# A nanobody against a LytTR family regulator

The starting design is a nanobody that sets all three CDRs against a LytTR family transcriptional regulator from Lacihabitans, mostly around the target's C-terminal helix and tail.

Target sequence: MKTKTREIVPNEIIHLVADINYTTIYFKDGTSFYSSYALGHFEKKHKLPSNFLRINRSIIINTDFLGKVKNEAGKMYAYLQNGNCFKISRRRTFLFSEFD

Starting nanobody: QVQLVESGGGLVQAGGSLRLSCAASGSDFSFVRRGWYRQAPGKQRELVAAILSTRFIYYADSVKGRFTISRDNAKNTVYLQMNSLKPGDTAVYYCNLASVGPDDDYRYWGQGTQVTVSS

Structure prediction before any mutation:
């Protein structure tokens, strides 16, 4: 039975990924936790610290682990320090334009 | 609503230092990008420095090594420490705040603070 909750330590989180009504939380040690809360829950009711940023419908990143941002053919991508890469939605690219 | 209050400008001799502050008051935000822009008479407004996180900071080439941006999230305040000031740094300095929430994105500007560097 999976009724226990993992204690969430924000400094250990690299990014969060939406899966319909669930969220997978990825940690810097390579482990993950499958939460029954939707991604929006971590923006509203259990609000993560201000270094966390939703970059598209599916992804919240911890900007302390942001390695670089690249603009390729008008599309902007966030590269995390662990090598993961995610597209930044067009509406949010204004936050990053001076950093590519 | 969000209000930005800039302070710390003034007149200083070349080689001197000033520290600008920009305090934000208002709504709770999920994320905040903060920046300093400047505009000299007859010139386009330019980005001087911006901060997304402690590890993701931008400086214009003209100010690298002399200016330092920092923030205090508890006070909703961003700072610009300006050292080794030159007459070419003379401008109105504007605080900028960009924020994203679950439903909305926001951008705000301060009214500006004058920095004058005499030779």
């Amino acid at each position: 039975m999976k009724t226990k909750t993992r204690e969430i330590v924000p400094n250990e989180i690299i990014h969060l990924v939406a899966d319909i009504n669930y969220t997978t939380i990825y940690f810097k040690d390579g482990t993950s936790f499958y939460s029954s809360y939707a991604l929006g829950h971590f923006e509203k009711k259990h609000k993560l610290p201000s270094n966390f940023l939703r970059i598209n419908r599916s992804i919240i990143i911890n900007t302390d682990f942001l390695g670089k941002v690249k603009n390729e053919a008008g599309k902007m991508y966030a590269y995390l320090q662990n090598g993961n890469c995610f597209k930044i939605s067009r509406r949010r690219t204004f936050l990053f334009s001076e950093f590519d | 609503q969000v209000q930005l209050v800039e302070s710390g400008g003034g007149l200083v001799q070349a080689g001197g230092s000033l520290r600008l502050s920009c305090a934000a008051s208002g709504s709770d935000f999920s994320f905040v990008r903060r920046g300093w822009y400047r505009q000299a008479p007859g010139k386009q407004r330019e980005l001087v420095a911006a901060i997304l996180s402690t590890r993701f900071i931008y400086y214009a080439d003209s100010v690298k090594g002399r200016f330092t941006i920092s923030r205090d999230n508890a006070k909703n305040t961003v700072y610009l420490q300006m050292n080794s000031l030159k007459p070419g740094d003379t401008a109105v300095y504007y605080c900028n705040l960009a924020s994203v929430g679950p439903d909305d994105d926001y951008r705000y500007w301060g009214q500006g603070t004058q920095v004058t560097v005499s030779s």

All structures and binding outcomes here are computer predictions, not measurements. Numbering is sequential along each chain, and residues belong to the binder unless marked as the target's.

In CDR2, Ala50, Leu52, Phe56 and Tyr58 gather around target Phe99. In CDR3, Val100 rests against target Leu53, Arg92 and Leu95, while Asp105 forms salt bridges with target Arg91 and Arg92. Arg33 of CDR1 pairs with target Glu98. Each variant is built on, and compared with, the best design so far, which we call the baseline.

## CDR1 and the hydrophobic face of CDR2

Glutamate in place of both Phe31 and Arg33, with asparagine in place of Arg55, produces far weaker predicted binding. No reliable pose emerges. Phe31 and Arg55 only graze the target in the baseline, whereas Arg33 both hydrogen-bonds to the backbone of target Leu95 and pairs with target Glu98. Setting one acid against another there is a plausible cause.

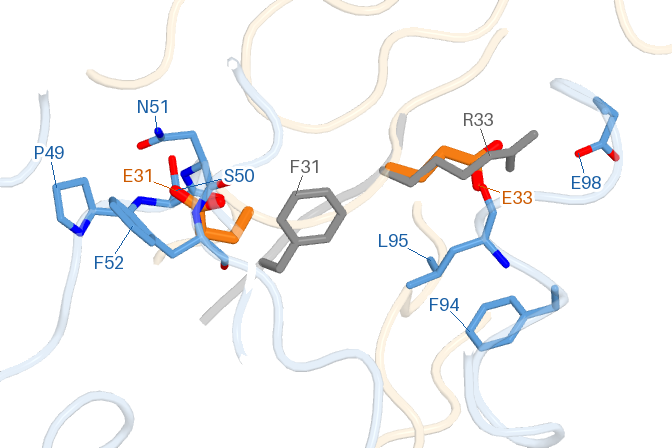
Glu31 and Glu33 overlaid on the earlier pose near target Ser50, Leu95 and Glu98, with old side chains gray, new ones orange and target residues blue. Throughout, dashed lines are the polar contacts of just the one model drawn; only those that persist from model to model count as bonds in the text.

Threonine in place of Ser30 and leucine in place of Phe31 make predicted binding scarcely different. Thr30 turns glancing contacts into a hydrogen bond to target Lys47 and packing against target Ser50, while position 31 stays marginal. The extra contact brings no evident benefit, and the baseline stands.

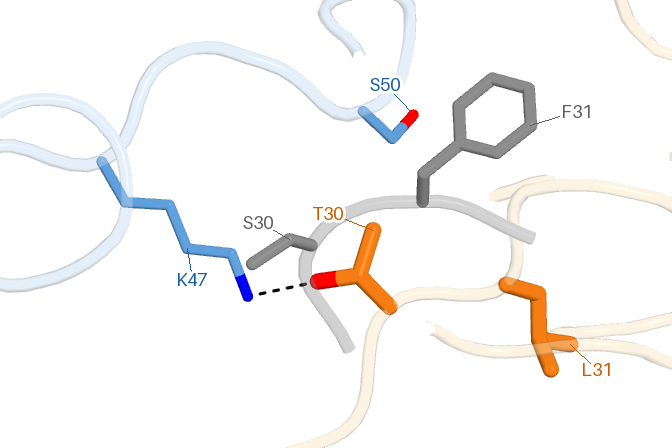
Thr30 and Leu31 beside target Lys47 and Ser50, with the old binder overlaid on the new pose.

If we put glutamine in place of Phe56 and asparagine in place of Gly101, the prediction is a large impairment. The variant cannot be placed with confidence. It gives up a ring that spans target Leu66, Lys68, Val69 and Phe99, and a glycine whose backbone bonds to target Arg92. Either loss could matter.

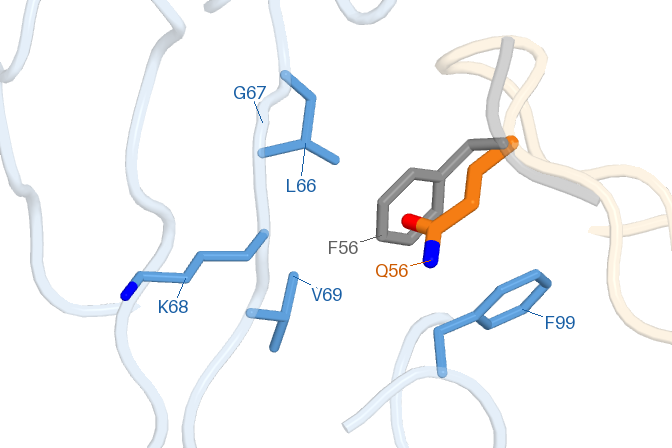
Glutamine in place of Phe56, overlaid on the earlier pose beside target Leu66, Val69 and Phe99.

The binder next takes arginine in place of Phe56 and phenylalanine in place of Ala98. Its predicted grip loosens sharply, again without a dependable pose. Arginine brings charge to a largely nonpolar patch, and the new ring may crowd target Phe94, which the small alanine already touches.

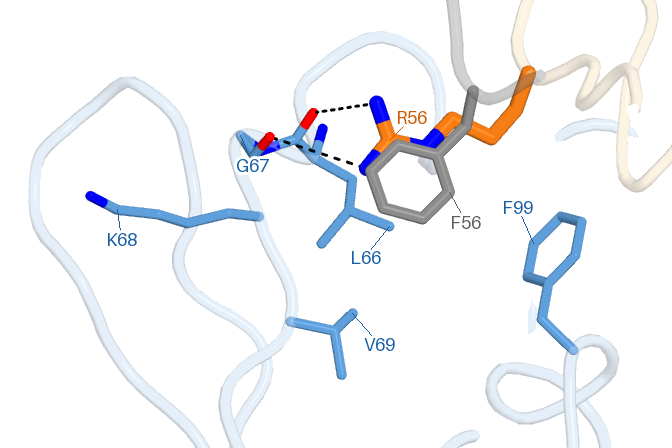
Arginine in place of Phe56, with target Leu66, Lys68 and Phe99.

What serine in place of Phe29 and arginine in place of Leu52 produce is much weaker modelled binding, with no trustworthy pose. Phe29 has no consistent target contact, but Leu52 lies against target Phe96 and Phe99. Burying a charge among those rings seems the likelier problem.

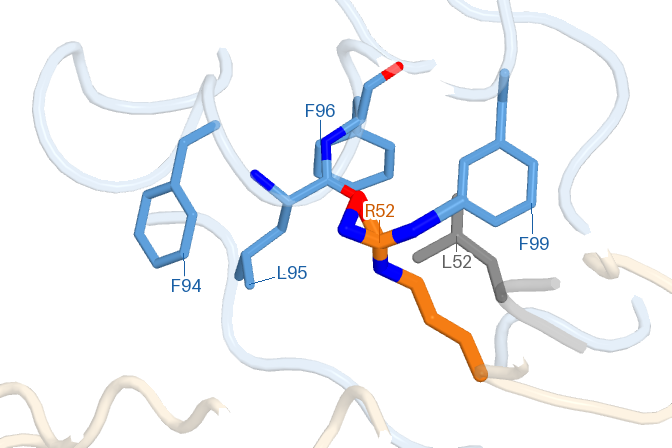
Arginine in place of Leu52, near target Phe96 and Phe99.

Isoleucine in place of both Phe31 and Leu52, with serine in place of Arg55, makes predicted binding stronger. Ile52 keeps both target phenylalanines and adds target Thr63. Ser55 hydrogen-bonds to the backbone of target Asp64, a residue the arginine only brushes, and position 31 remains peripheral. A closer CDR2 fit may explain the gain, and all three mutations enter the baseline.

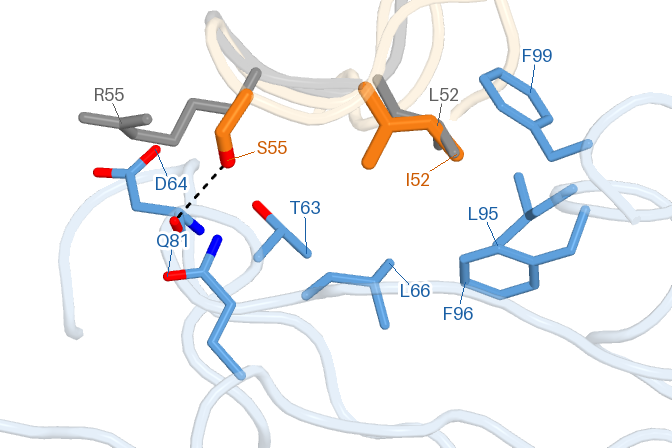
Isoleucine in place of Leu52 and serine in place of Arg55, with target Thr63, Asp64, Phe96 and Phe99.

## Around target Thr63 and the tail

With valine in place of Ile52 and tryptophan in place of Ile57, the computed verdict is severe impairment. The shorter valine loses target Thr63, and Trp57 gives up a faint contact with target Phe99. Ser53 and Ser55 lose their bonds to the target backbone, which new hydrogen bonds from Arg33 and Tyr37 apparently cannot offset.

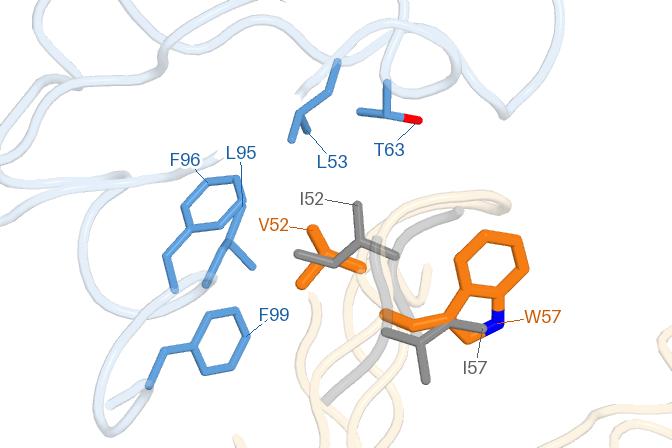
Valine in place of Ile52 and tryptophan in place of Ile57, with target Thr63, Phe96 and Phe99.

The binder is altered by arginine in place of Phe29 and lysine in place of Tyr58. Its predicted grip tightens, and both are carried forward. Position 29 still has no regular partner, and Lys58 lies against target Phe99 as the tyrosine does. The benefit may be indirect, since framework Tyr37 now touches and hydrogen-bonds to target Glu98.

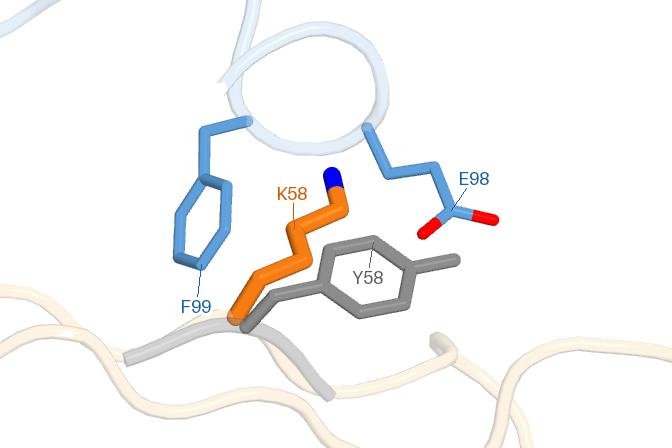
Lysine in place of Tyr58, beside target Glu98 and Phe99.

Threonine in place of Ser53, lysine in place of Ile57 and isoleucine in place of Gly101 produce far weaker predicted binding. The hydrogen bond from position 53 shifts from the backbone of target Thr63 to its side chain, and Lys57 stays marginal. Ile101 loses the glycine's backbone bonds to target Arg91 and Arg92, while Tyr37 releases target Glu98, so the damage may be spread across the interface.

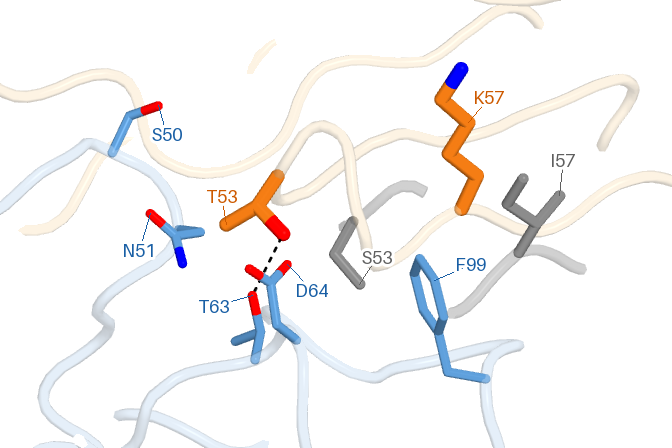
Threonine in place of Ser53 and lysine in place of Ile57, with target Asn51, Thr63 and Phe99.

Valine in place of Ile52, aspartate in place of Gly101 and tyrosine in place of Asp104 make modelled binding weaker. All three positions keep their partners, including target Thr63 for Val52, and Asp28 gains a salt bridge to target Lys45. The contacts do not explain this loss.

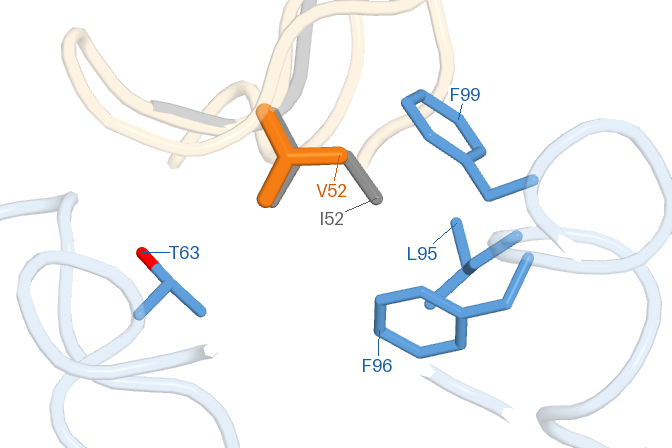
Valine in place of Ile52, with target Thr63, Phe96 and Phe99.

If we introduce histidine in place of Ser53 and tyrosine in place of Phe56, binding is expected to suffer. His53 trades the backbone bond to target Thr63 for bonds to the backbone of target Ser50 and Phe52. Tyr56 loses target Gly67 and Lys68, and Val100 loses target Leu53. The larger side chains may nudge the binder out of its seat.

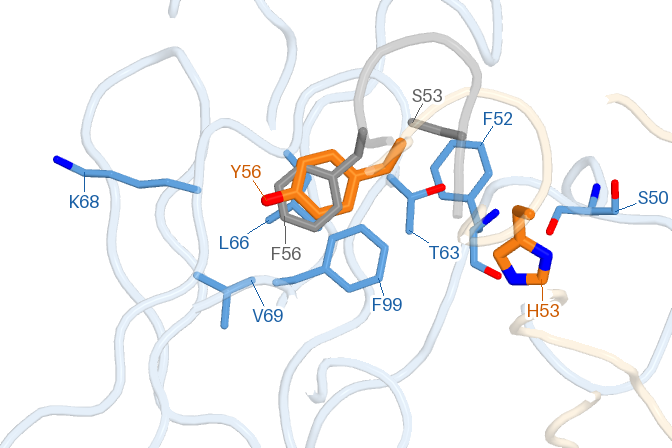
Histidine in place of Ser53 and tyrosine in place of Phe56, with target Ser50, Thr63, Leu66 and Phe99.

## The CDR1 rim, the target helix and the Leu66 patch

The binder receives lysine in place of Ser30 and glutamate in place of both Asp103 and Arg107. Its modelled grip tightens, and this becomes the baseline. Where the serine has no lasting contact, Lys30 lies against target Ser50 and bonds to the backbone of target Phe52. Position 103 still grazes target Arg91, Glu107 leaves target Phe94, and Arg33 loses its salt bridge while gaining a bond to the backbone of target Phe94. The lysine's reach may help, but its share cannot be separated.

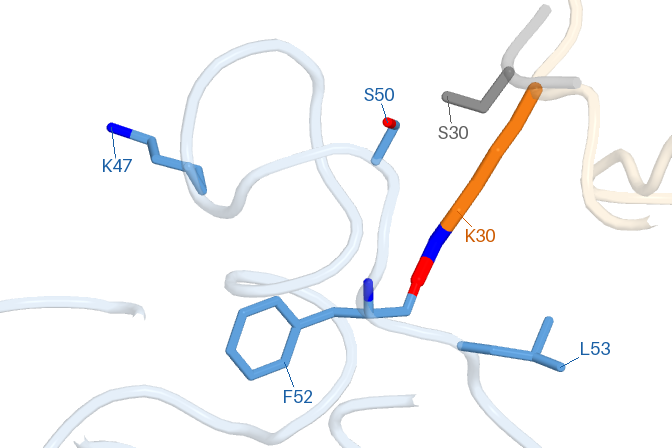
Lysine in place of Ser30, beside target Ser50 and Phe52.

Asparagine in place of Lys30, phenylalanine in place of Ala50 and arginine in place of Gly101 yield weaker predicted binding. Asn30 loses the lysine's contacts, while Arg101 retains the backbone bond to target Arg91. Phe50 meets target Phe96 instead of target Phe99, which also parts from Arg33 and Ile52, suggesting that the added bulk displaces the tail.

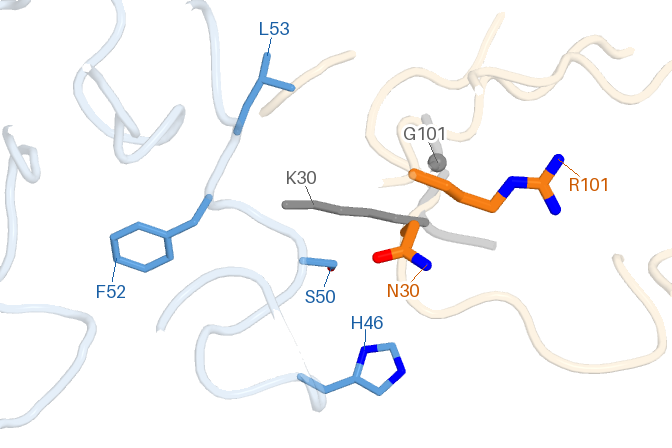
Asparagine in place of Lys30 and arginine in place of Gly101, with target His46, Ser50 and Phe52.

Leucine in place of Ile51, with tryptophan in place of both Phe56 and Asp105, makes computed binding far weaker. Position 51 remains at the margin, and Trp56 loses target Val69 despite its size. Trp105 still touches target Phe94 but cannot replace the salt bridges to target Arg91 and Arg92, probably a substantial cost.

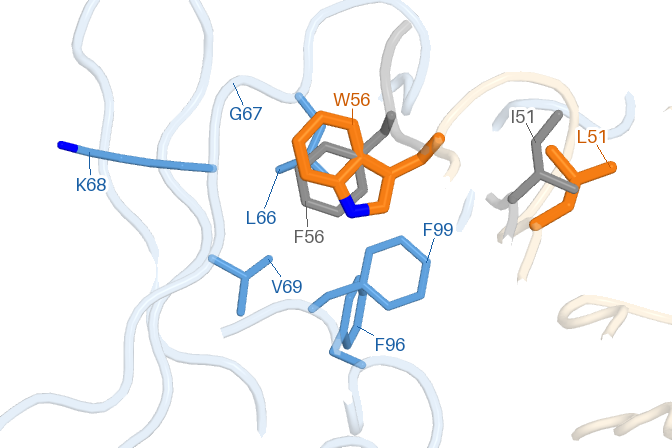
Leucine in place of Ile51 and tryptophan in place of Phe56, with target Leu66, Val69 and Phe99.

With arginine in place of Lys30, aspartate in place of Pro102 and glutamate in place of Asp104, the predicted verdict is essentially no change. Arg30 keeps the lysine's contacts and adds a bond to the backbone of target Pro49. The backbone of Asp102 bonds to target Arg91, which position 104 still only skims. These additions seem to count for little, and the baseline stays.

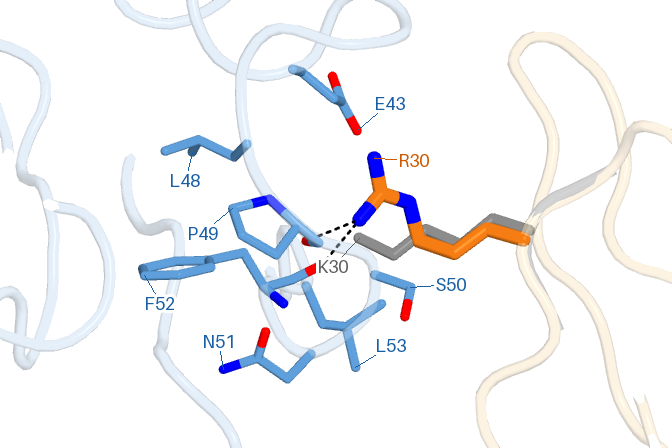
Arginine in place of Lys30, beside target Pro49, Ser50 and Phe52.

The binder takes serine in place of Gly101, isoleucine in place of Pro102 and asparagine in place of Tyr106. Its predicted grip stays about the same, and none is kept. Ser101 adds a backbone bond to target Arg92, Ile102 adds one to target Arg91, and position 106 still just brushes target Phe94. Contact through the main chain may explain the tolerance.

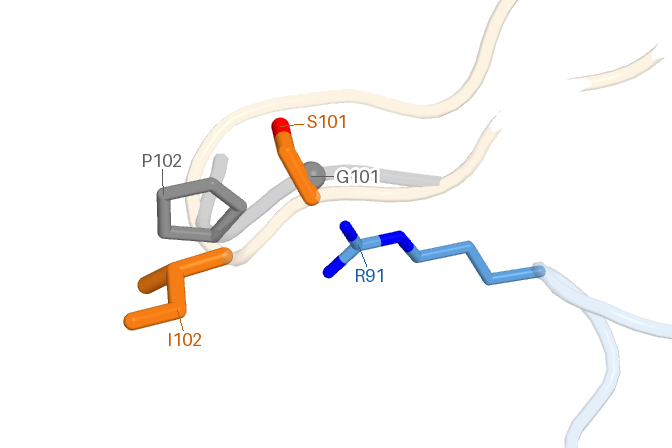
Serine in place of Gly101 and isoleucine in place of Pro102, beside target Arg91.

Isoleucine in place of both Ser55 and Phe56, with leucine in place of Gly101, produces much weaker predicted binding. Ile55 lacks a hydroxyl and loses the bond to target Asp64. Ile56 keeps only target Leu66 and Phe99, suggesting that hydrophobicity alone cannot replace a broad ring. The backbone bond from position 101 moves from target Arg91 to target Arg92.

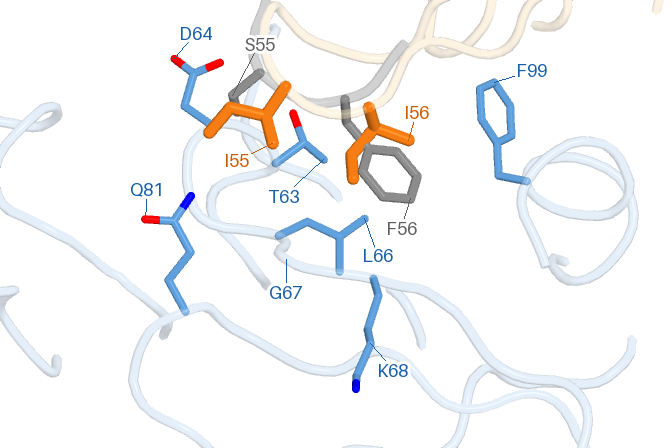
Isoleucine in place of Ser55 and Phe56, with target Asp64, Leu66 and Phe99.

## The whole interface

The best design carries Arg29, Lys30, Ile31, Ile52, Ser55, Lys58, Glu103 and Glu107, and is predicted to bind far better than the start, with a confidently modelled interface.

Final nanobody: QVQLVESGGGLVQAGGSLRLSCAASGSDRKIVRRGWYRQAPGKQRELVAAIISTSFIKYADSVKGRFTISRDNAKNTVYLQMNSLKPGDTAVYYCNLASVGPEDDYEYWGQGTQVTVSS

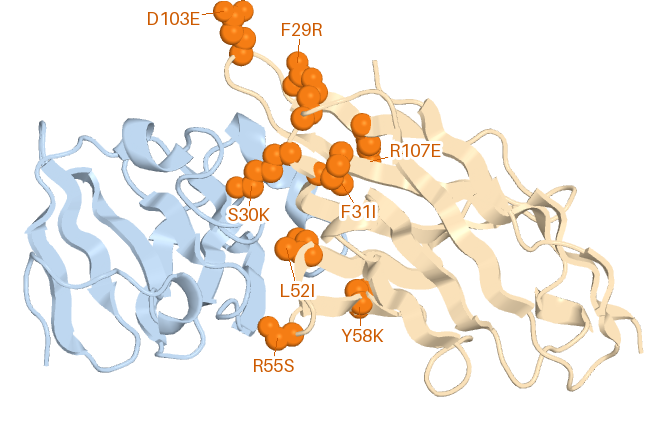
The final complex, with the target pale blue, the binder pale orange and the mutated side chains as orange spheres.

Because mutations always come in groups, preferences at single positions are inferences. The predictions favor a closely fitted CDR2 around target Phe96 and Phe99, with small Ala50, aliphatic Ile52 and aromatic Phe56, flanked by Lys58. Small hydroxyl side chains at 53 and 55 suit the backbone of target Thr63 and Asp64, and a long basic residue at 30 reaches that of target Phe52. Arg33 and Tyr37 hold the target's helix and tail, while CDR3 supplies nonpolar Val100, glycine or serine at 101, and an acid at 105 for target Arg91 and Arg92.

The predictions argue against charge at 52, an acid at 33, bulk at 50, 53 or 101, and every tested replacement of Phe56. They favor preserving this central fit over simply adding hydrogen bonds at the rim.